User: The target is a DUF465 domain-containing protein from Sulfurovum sp.: MSTLTDEEKAEVENKNLYIKQKAKLLHTYKSYAQDLEYADNDVDKGFVMEKREKLALQIKTLGAKIRAIETIETIETKA

The starting nanobody, numbered sequentially, is: EVQLVESGGGLVQAGGSLRLSCVASGISIEDSILAWYRQPPGNERDWVATIIDDDTLYADSVKGRFTVSRDNAKNTLYLQMNSLEPEDTATYYCWDHDNKIWGQGTLVTVSS

The two are predicted to dock like this:
């Protein structure tokens, strides 16, 4: 059986939520590519790029959480 | 100092392939959020592809034809471009999200 703490078990249960959240942010990131293509001026282009950069950071953070969970799962399998 | 240097551009016939490289210094490409943009002659810079960790994203105009990848040992980002069309003619730039740095660009010309 598992040697994980209660906190680790709860985090593993969040894996699917993080995956779904990341997928939504990836879709949103791509949508801003079309807005940049149709932007009329440098200010609007700067605004779209800034939003995409913030999304990219959120995506990376969720990716790190998912990878940490996968590490926990690997340890559990080998136990 | 962070630098990005693109290479691999050139003249290619429609339907052909090229692989572009973006060699980074001053950062670890493994930990970076990186993108490819392109600027067609007389036009604005357009997004092409982004890589965030192992996730890759592509503009609709290039999906299925272009592939972004990394070689961490060489600290290099790649853009493999297949089935090239004249509309792909542009100067291609890599972009580093964290440092907000553009490379100098590499020109790709696709002839019909």

Model: All structures and outcomes here are computed predictions, not measurements.

User: The first candidate makes the binder replacements D31G, D55S and L57W. Asp31 grazes target Lys60, Asp55 pairs with Lys22, and both Asp55 and Leu57 meet Leu26, with Leu57 also against Tyr29. Is this neutral for predicted binding?

Model: No, it is predicted to be very detrimental, with no reliable pose. Losing a salt bridge while enlarging its neighbour may disrupt this CDR2 patch. The starting design remains the reference.

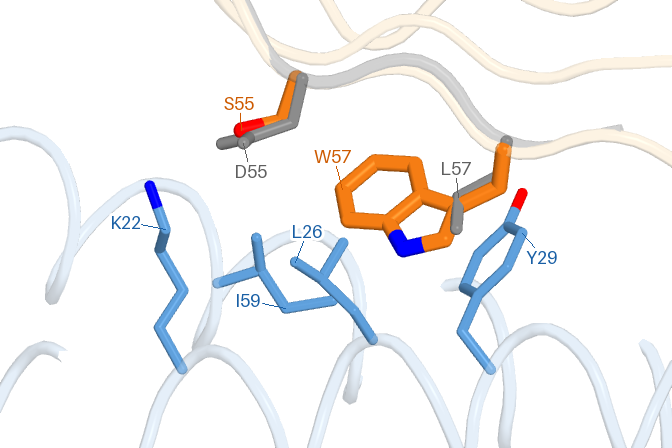
L57W and D55S overlaid on the reference pose near target Lys22, Leu26 and Tyr29, with old side chains gray, new ones orange and target residues blue. In every panel, a dashed line is a polar contact in that particular model; the description keeps to bonds found in a majority of the models.

User: Do T50N, I52M and D53S make it stickier in the model? In CDR2, Thr50 hydrogen-bonds to target Tyr29, Ile52 rests on Ala56, Ile59 and Lys60, and Asp53 pairs with Lys60 and Arg67.

Model: No, it is modelled as far less sticky, without a dependable placement. Shape and charge change together, so either could be responsible.

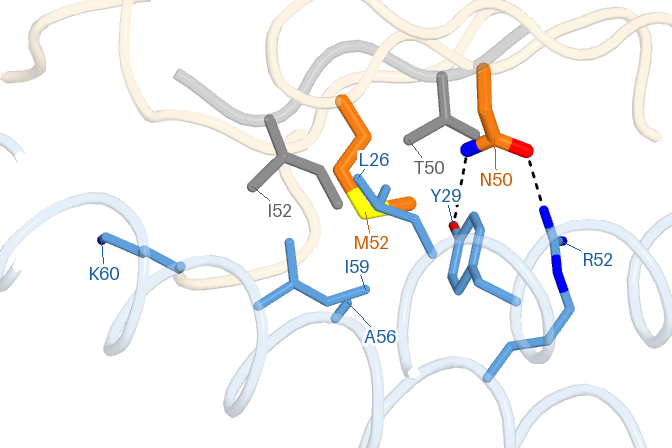
I52M and T50N near target Tyr29, Ala56 and Ile59.

User: Would I33R, I52F, D53N and Y58Q compromise the predicted hold? Besides those CDR2 contacts, Ile33 lies against target Ala56 and Lys60, and Tyr58 brushes Lys30.

Model: Yes, severely, by prediction, and the pose is uncertain. Adding a positive charge and removing a negative one probably suits the Lys60 region poorly.

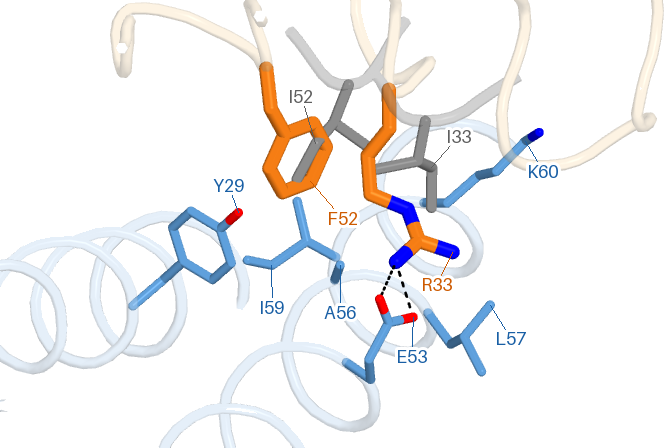
I52F and I33R near target Ala56, Ile59 and Lys60.

User: Might the candidate with I33F, T50F, D53N and D55S be expected to bind more poorly? It replaces two compact contact residues and the acids facing target Lys22, Lys60 and Arg67.

Model: Yes, much poorer binding is expected, and no clear pose emerges. The rings may crowd the interface, while neutral side chains cannot form salt bridges.

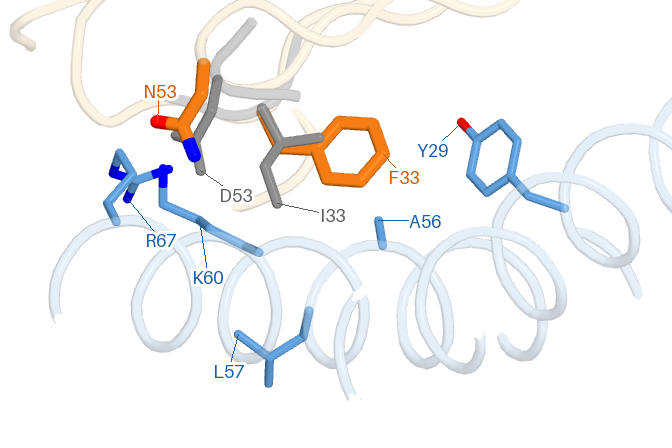
D53N and I33F overlaid on the reference pose near target Ala56, Lys60 and Arg67.

User: Should D31N, T50I and L57K be avoided? Asp31 skims target Lys60, and the other two share Tyr29.

Model: Together, yes: predicted binding collapses, leaving no trustworthy pose. Isoleucine lacks threonine's hydroxyl, and lysine would bring charge to a hydrophobic contact.

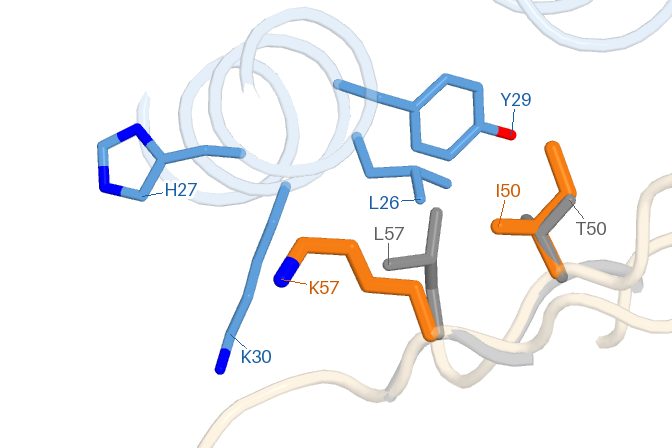
L57K and T50I overlaid on the reference pose near target Leu26 and Tyr29.

User: Are I52E, L57M, Y58D and H97R neutral? The first three touch the target around Ile59, Leu26 and Lys30, respectively, and His97 in CDR3 hydrogen-bonds to the backbone of Glu53.

Model: No, the prediction is far worse, with placement unresolved. Burying glutamate where isoleucine sat is one plausible cost.

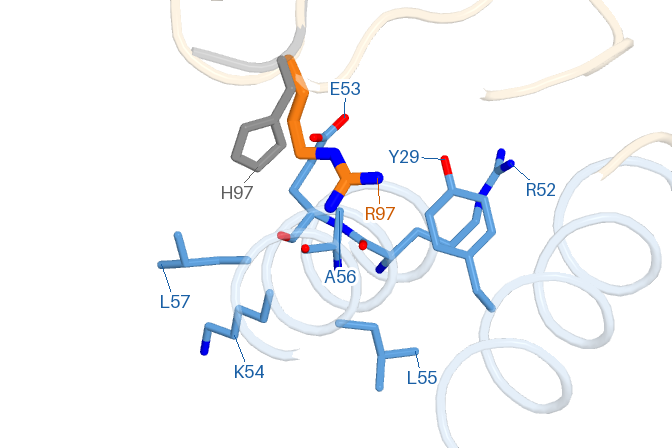
H97R overlaid on the reference pose near target Glu53 and Ala56.

User: Is T56I predicted to make it stickier? Thr56, in CDR2, has no consistent target contact.

Model: Yes, it is predicted to be stickier and becomes the reference. Ile56 makes no consistent contact either, but the binder's Tyr58 gains a backbone hydrogen bond with target Lys30. The benefit may be indirect, through loop shape.

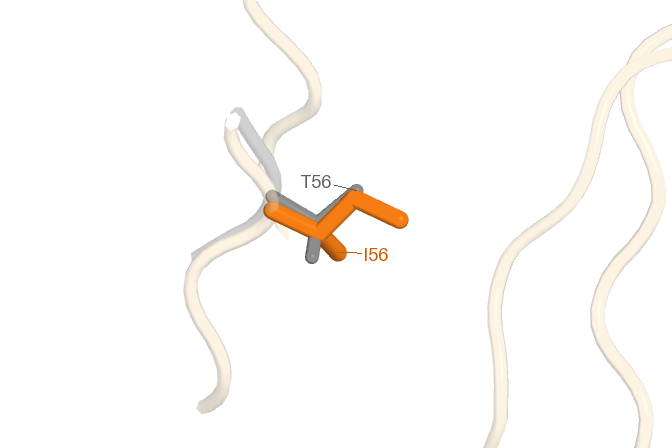
T56I, with no target residue close enough to draw.

User: Would T50S, I52E and D53V compromise the modelled hold? These positions meet target Tyr29, Ile59 and the Lys60–Arg67 pair, respectively.

Model: Yes, the modelled hold weakens sharply, with no convincing pose. Moving the acid from position 53 to 52 probably sacrifices both packing and charge pairing.

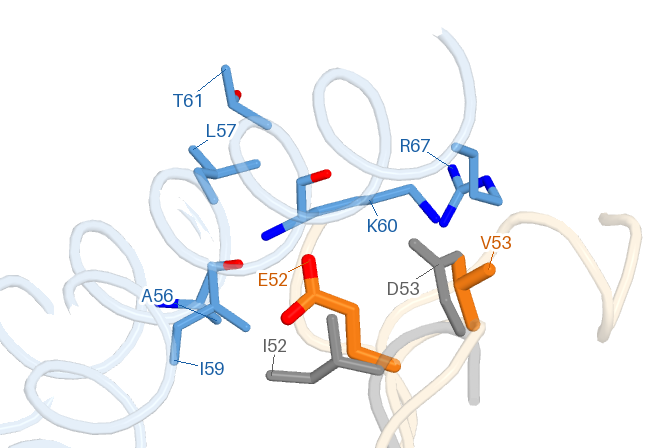
I52E and D53V overlaid on the reference pose near target Ile59, Lys60 and Arg67.

User: Might the candidate with D31R, T50I, I52V and W95L be expected to bind more poorly? Asp31 now has a backbone hydrogen bond with target Lys60, Thr50 and Ile52 sit at Tyr29 and Ile59, and Trp95 covers Met49.

Model: Yes, far poorer binding is expected. Arg31 only grazes Lys60, Ile50 meets Tyr29 without a hydrogen bond, Val52 keeps only Ile59, and Leu95 loses Met49. The binder's Asp53 trades Lys60 for Lys22, suggesting that the binder shifts as its packing thins.

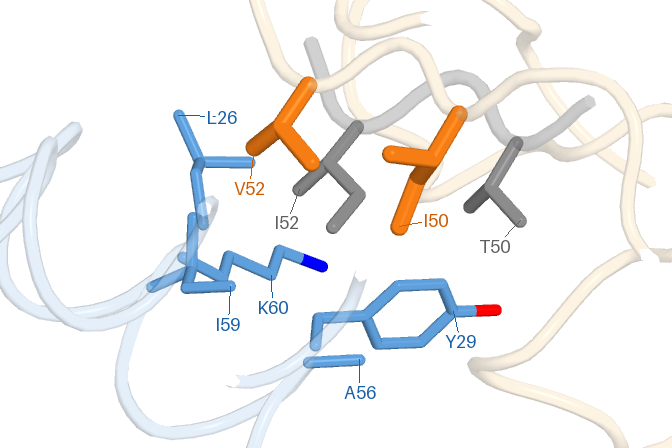
I52V and T50I near target Tyr29, Ala56 and Ile59.

User: Should D31Y, H97L and D98Q be avoided? Asp31 bonds to target Lys60, His97 leans on Glu53, and Asp98 brushes the target's Leu57.

Model: No, they boost predicted binding, making this the reference. Leu97 still meets Glu53, while Tyr31 and Gln98 touch only lightly. Binder Ile33 gains target Leu57 and Trp47 gains Arg52, though hydrogen bonds from Tyr37 and Tyr58 disappear. Better packing may explain it, but no single replacement can be credited.

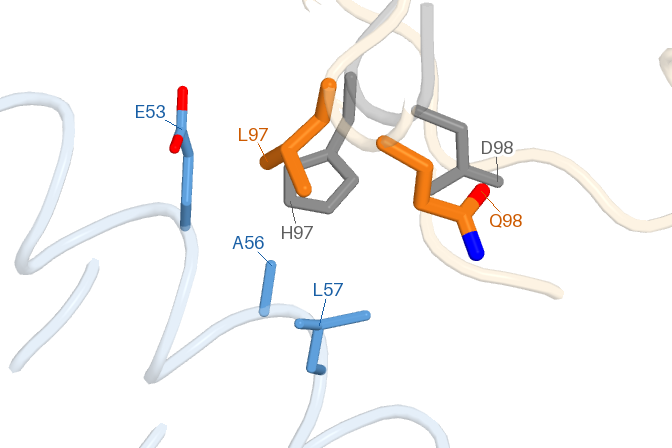
H97L and D98Q near target Glu53, Ala56 and Leu57.

User: Are Y31T, D55M, L97K and K100H neutral? Tyr31 skims target Lys60, Asp55 pairs with Lys22, Leu97 rests on Glu53, and Lys100 forms a salt bridge with it.

Model: No, they are computed to be very detrimental, and the pose is unreliable. Removing both salt-bridge partners is a likely contributor.

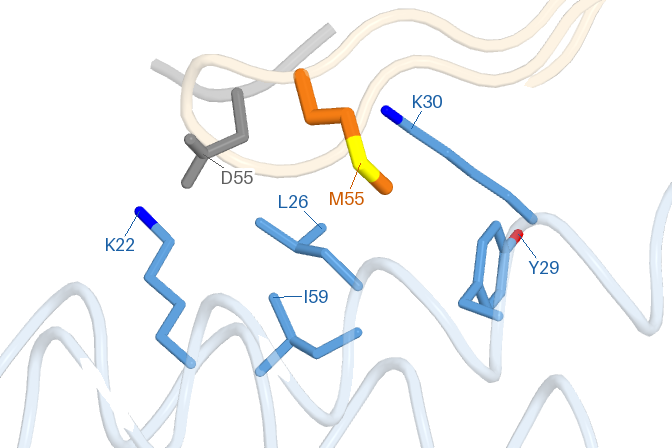
D55M near target Lys22 and Leu26.

User: Do S28T, E30S and S32N in CDR1, plus D54E in CDR2, make it stickier by prediction? None of the old residues consistently touches the target.

Model: Yes, stickier in the model, and this becomes the reference. Glu54 forms salt bridges with target Lys22 and Arg67, probably thanks to its longer reach. The other three still make no consistent contact, though indirect contributions remain possible.

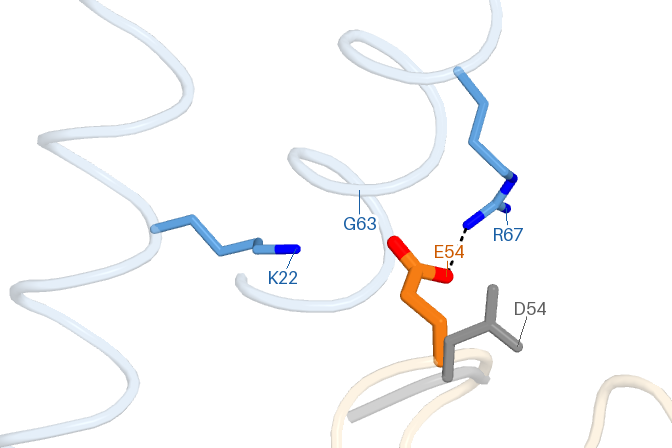
D54E near target Lys22 and Arg67.

User: Would T50H, I52R, E54N and L57R compromise the predicted hold? They replace that glutamate and the residues against target Tyr29, Ile59 and Leu26.

Model: Yes, a large loss is predicted, with no settled pose. The arginines would put positive charge into hydrophobic contacts flanked by target lysines.

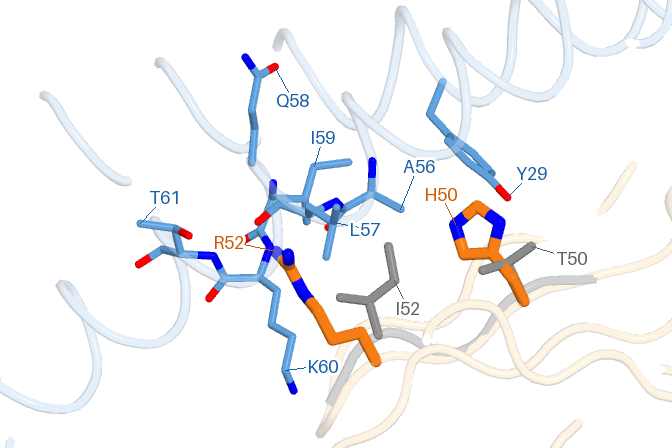
I52R and T50H overlaid on the reference pose near target Tyr29, Ile59 and Lys60.

User: Might the candidate with Y31N, D53G, L57A and L97H be expected to bind more poorly? Tyr31 now has a backbone bond with target Lys60, Asp53 pairs with Lys60 and Arg67, Leu57 covers Leu26 and Tyr29, and Leu97 meets Glu53 and the target's Leu57.

Model: Yes, poorer binding is expected. Asn31 keeps the backbone bond and His97 hydrogen-bonds to Tyr29, but Gly53 loses contact and Ala57 trades Leu26 for Lys30. Binder Glu54 and Asp60 also lose their bridges to Lys22 and Lys30, so weaker charge pairing probably contributes.

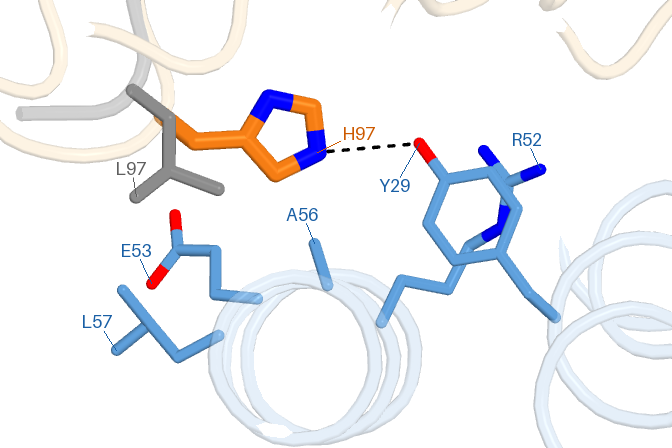
L97H near target Tyr29, Glu53 and Leu57.

User: Should Y31D, L57V and Q98D be avoided? Tyr31 bonds to target Lys60, Gln98 grazes it, and Leu57 covers Leu26 and Tyr29.

Model: As a set, yes: predicted binding drops. Asp31 keeps the backbone bond and Asp98 pairs with Lys60, but Val57 touches only Lys30. Binder Glu54 loses both bridges and Trp102 leaves Met49, apparently outweighing the new pair.

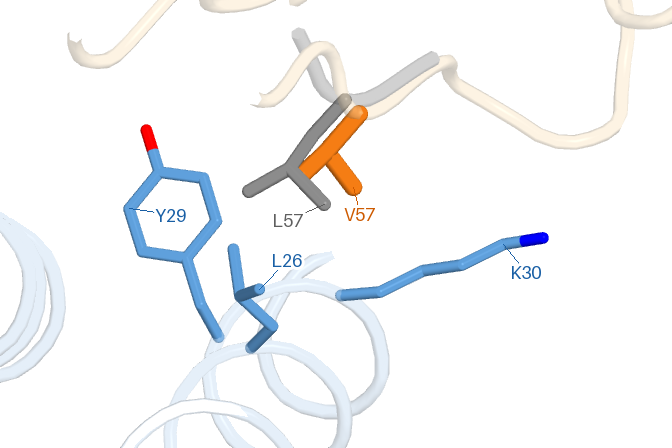
L57V near target Leu26, Tyr29 and Lys30.

User: Are D53P, L57I and L97K neutral? The old residues meet target Lys60 and Arg67, Leu26 and Tyr29, and Glu53 and Leu57, respectively.

Model: No, the predicted loss is large and the pose doubtful. Proline removes the acid and may distort CDR2.

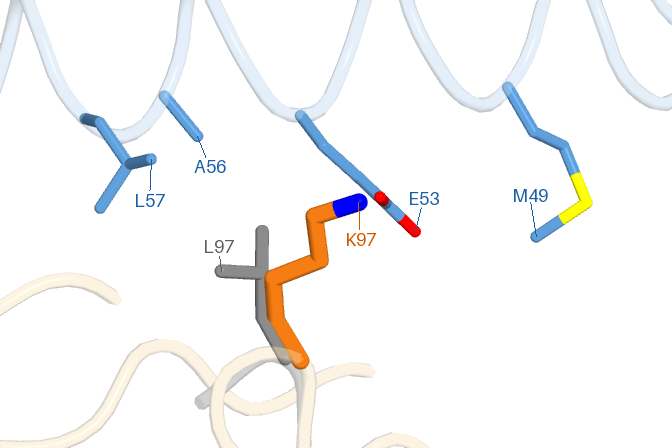
L97K overlaid on the reference pose near target Glu53 and Leu57.

User: Is I52W predicted to make it stickier? Ile52 sits against target Ala56, Ile59 and Lys60.

Model: No, it is predicted to be far less sticky, with no credible pose. This lone replacement shows that position 52 matters. Since every candidate altering it fares badly, the site probably favors isoleucine's particular shape.

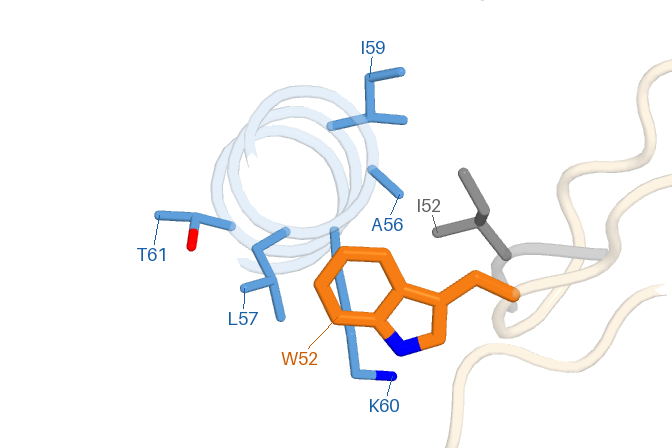
I52W overlaid on the reference pose near target Ala56, Ile59 and Lys60.

User: Which design is best overall, and what does this target want?

Model: The best carries S28T, E30S, D31Y, S32N, D54E, T56I, H97L and D98Q. It is predicted to bind far better than the start, with moderate confidence in its interface: EVQLVESGGGLVQAGGSLRLSCVASGITISYNILAWYRQPPGNERDWVATIIDEDILYADSVKGRFTVSRDNAKNTLYLQMNSLEPEDTATYYCWDLQNKIWGQGTLVTVSS

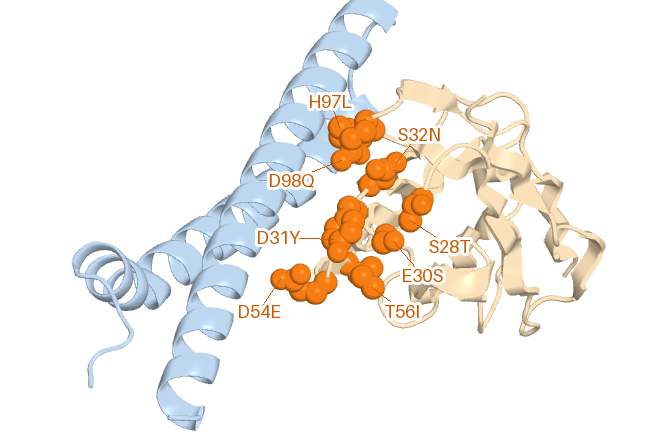
The final complex, with the target pale blue, the binder pale orange and changed side chains as orange spheres.

The predictions favor compact hydrophobic residues against the target's helices: binder Ile33 and Ile52 around Ala56, and binder Leu57 on Leu26 and Tyr29. Thr50 supplies a hydrogen bond to Tyr29, while Trp47 and Trp102 cover the Tyr29 and Met49 regions.

Around that core, they favor acids at binder positions 53, 54, 55 and 60, facing target Lys22, Lys30, Lys60 and Arg67, with Leu97 and Lys100 at target Glu53. The gains come from peripheral changes that leave the core intact. Candidates that resize or add charge to the core, or strip the CDR2 acids, fare worse, although only Ile52 is tested alone among those positions.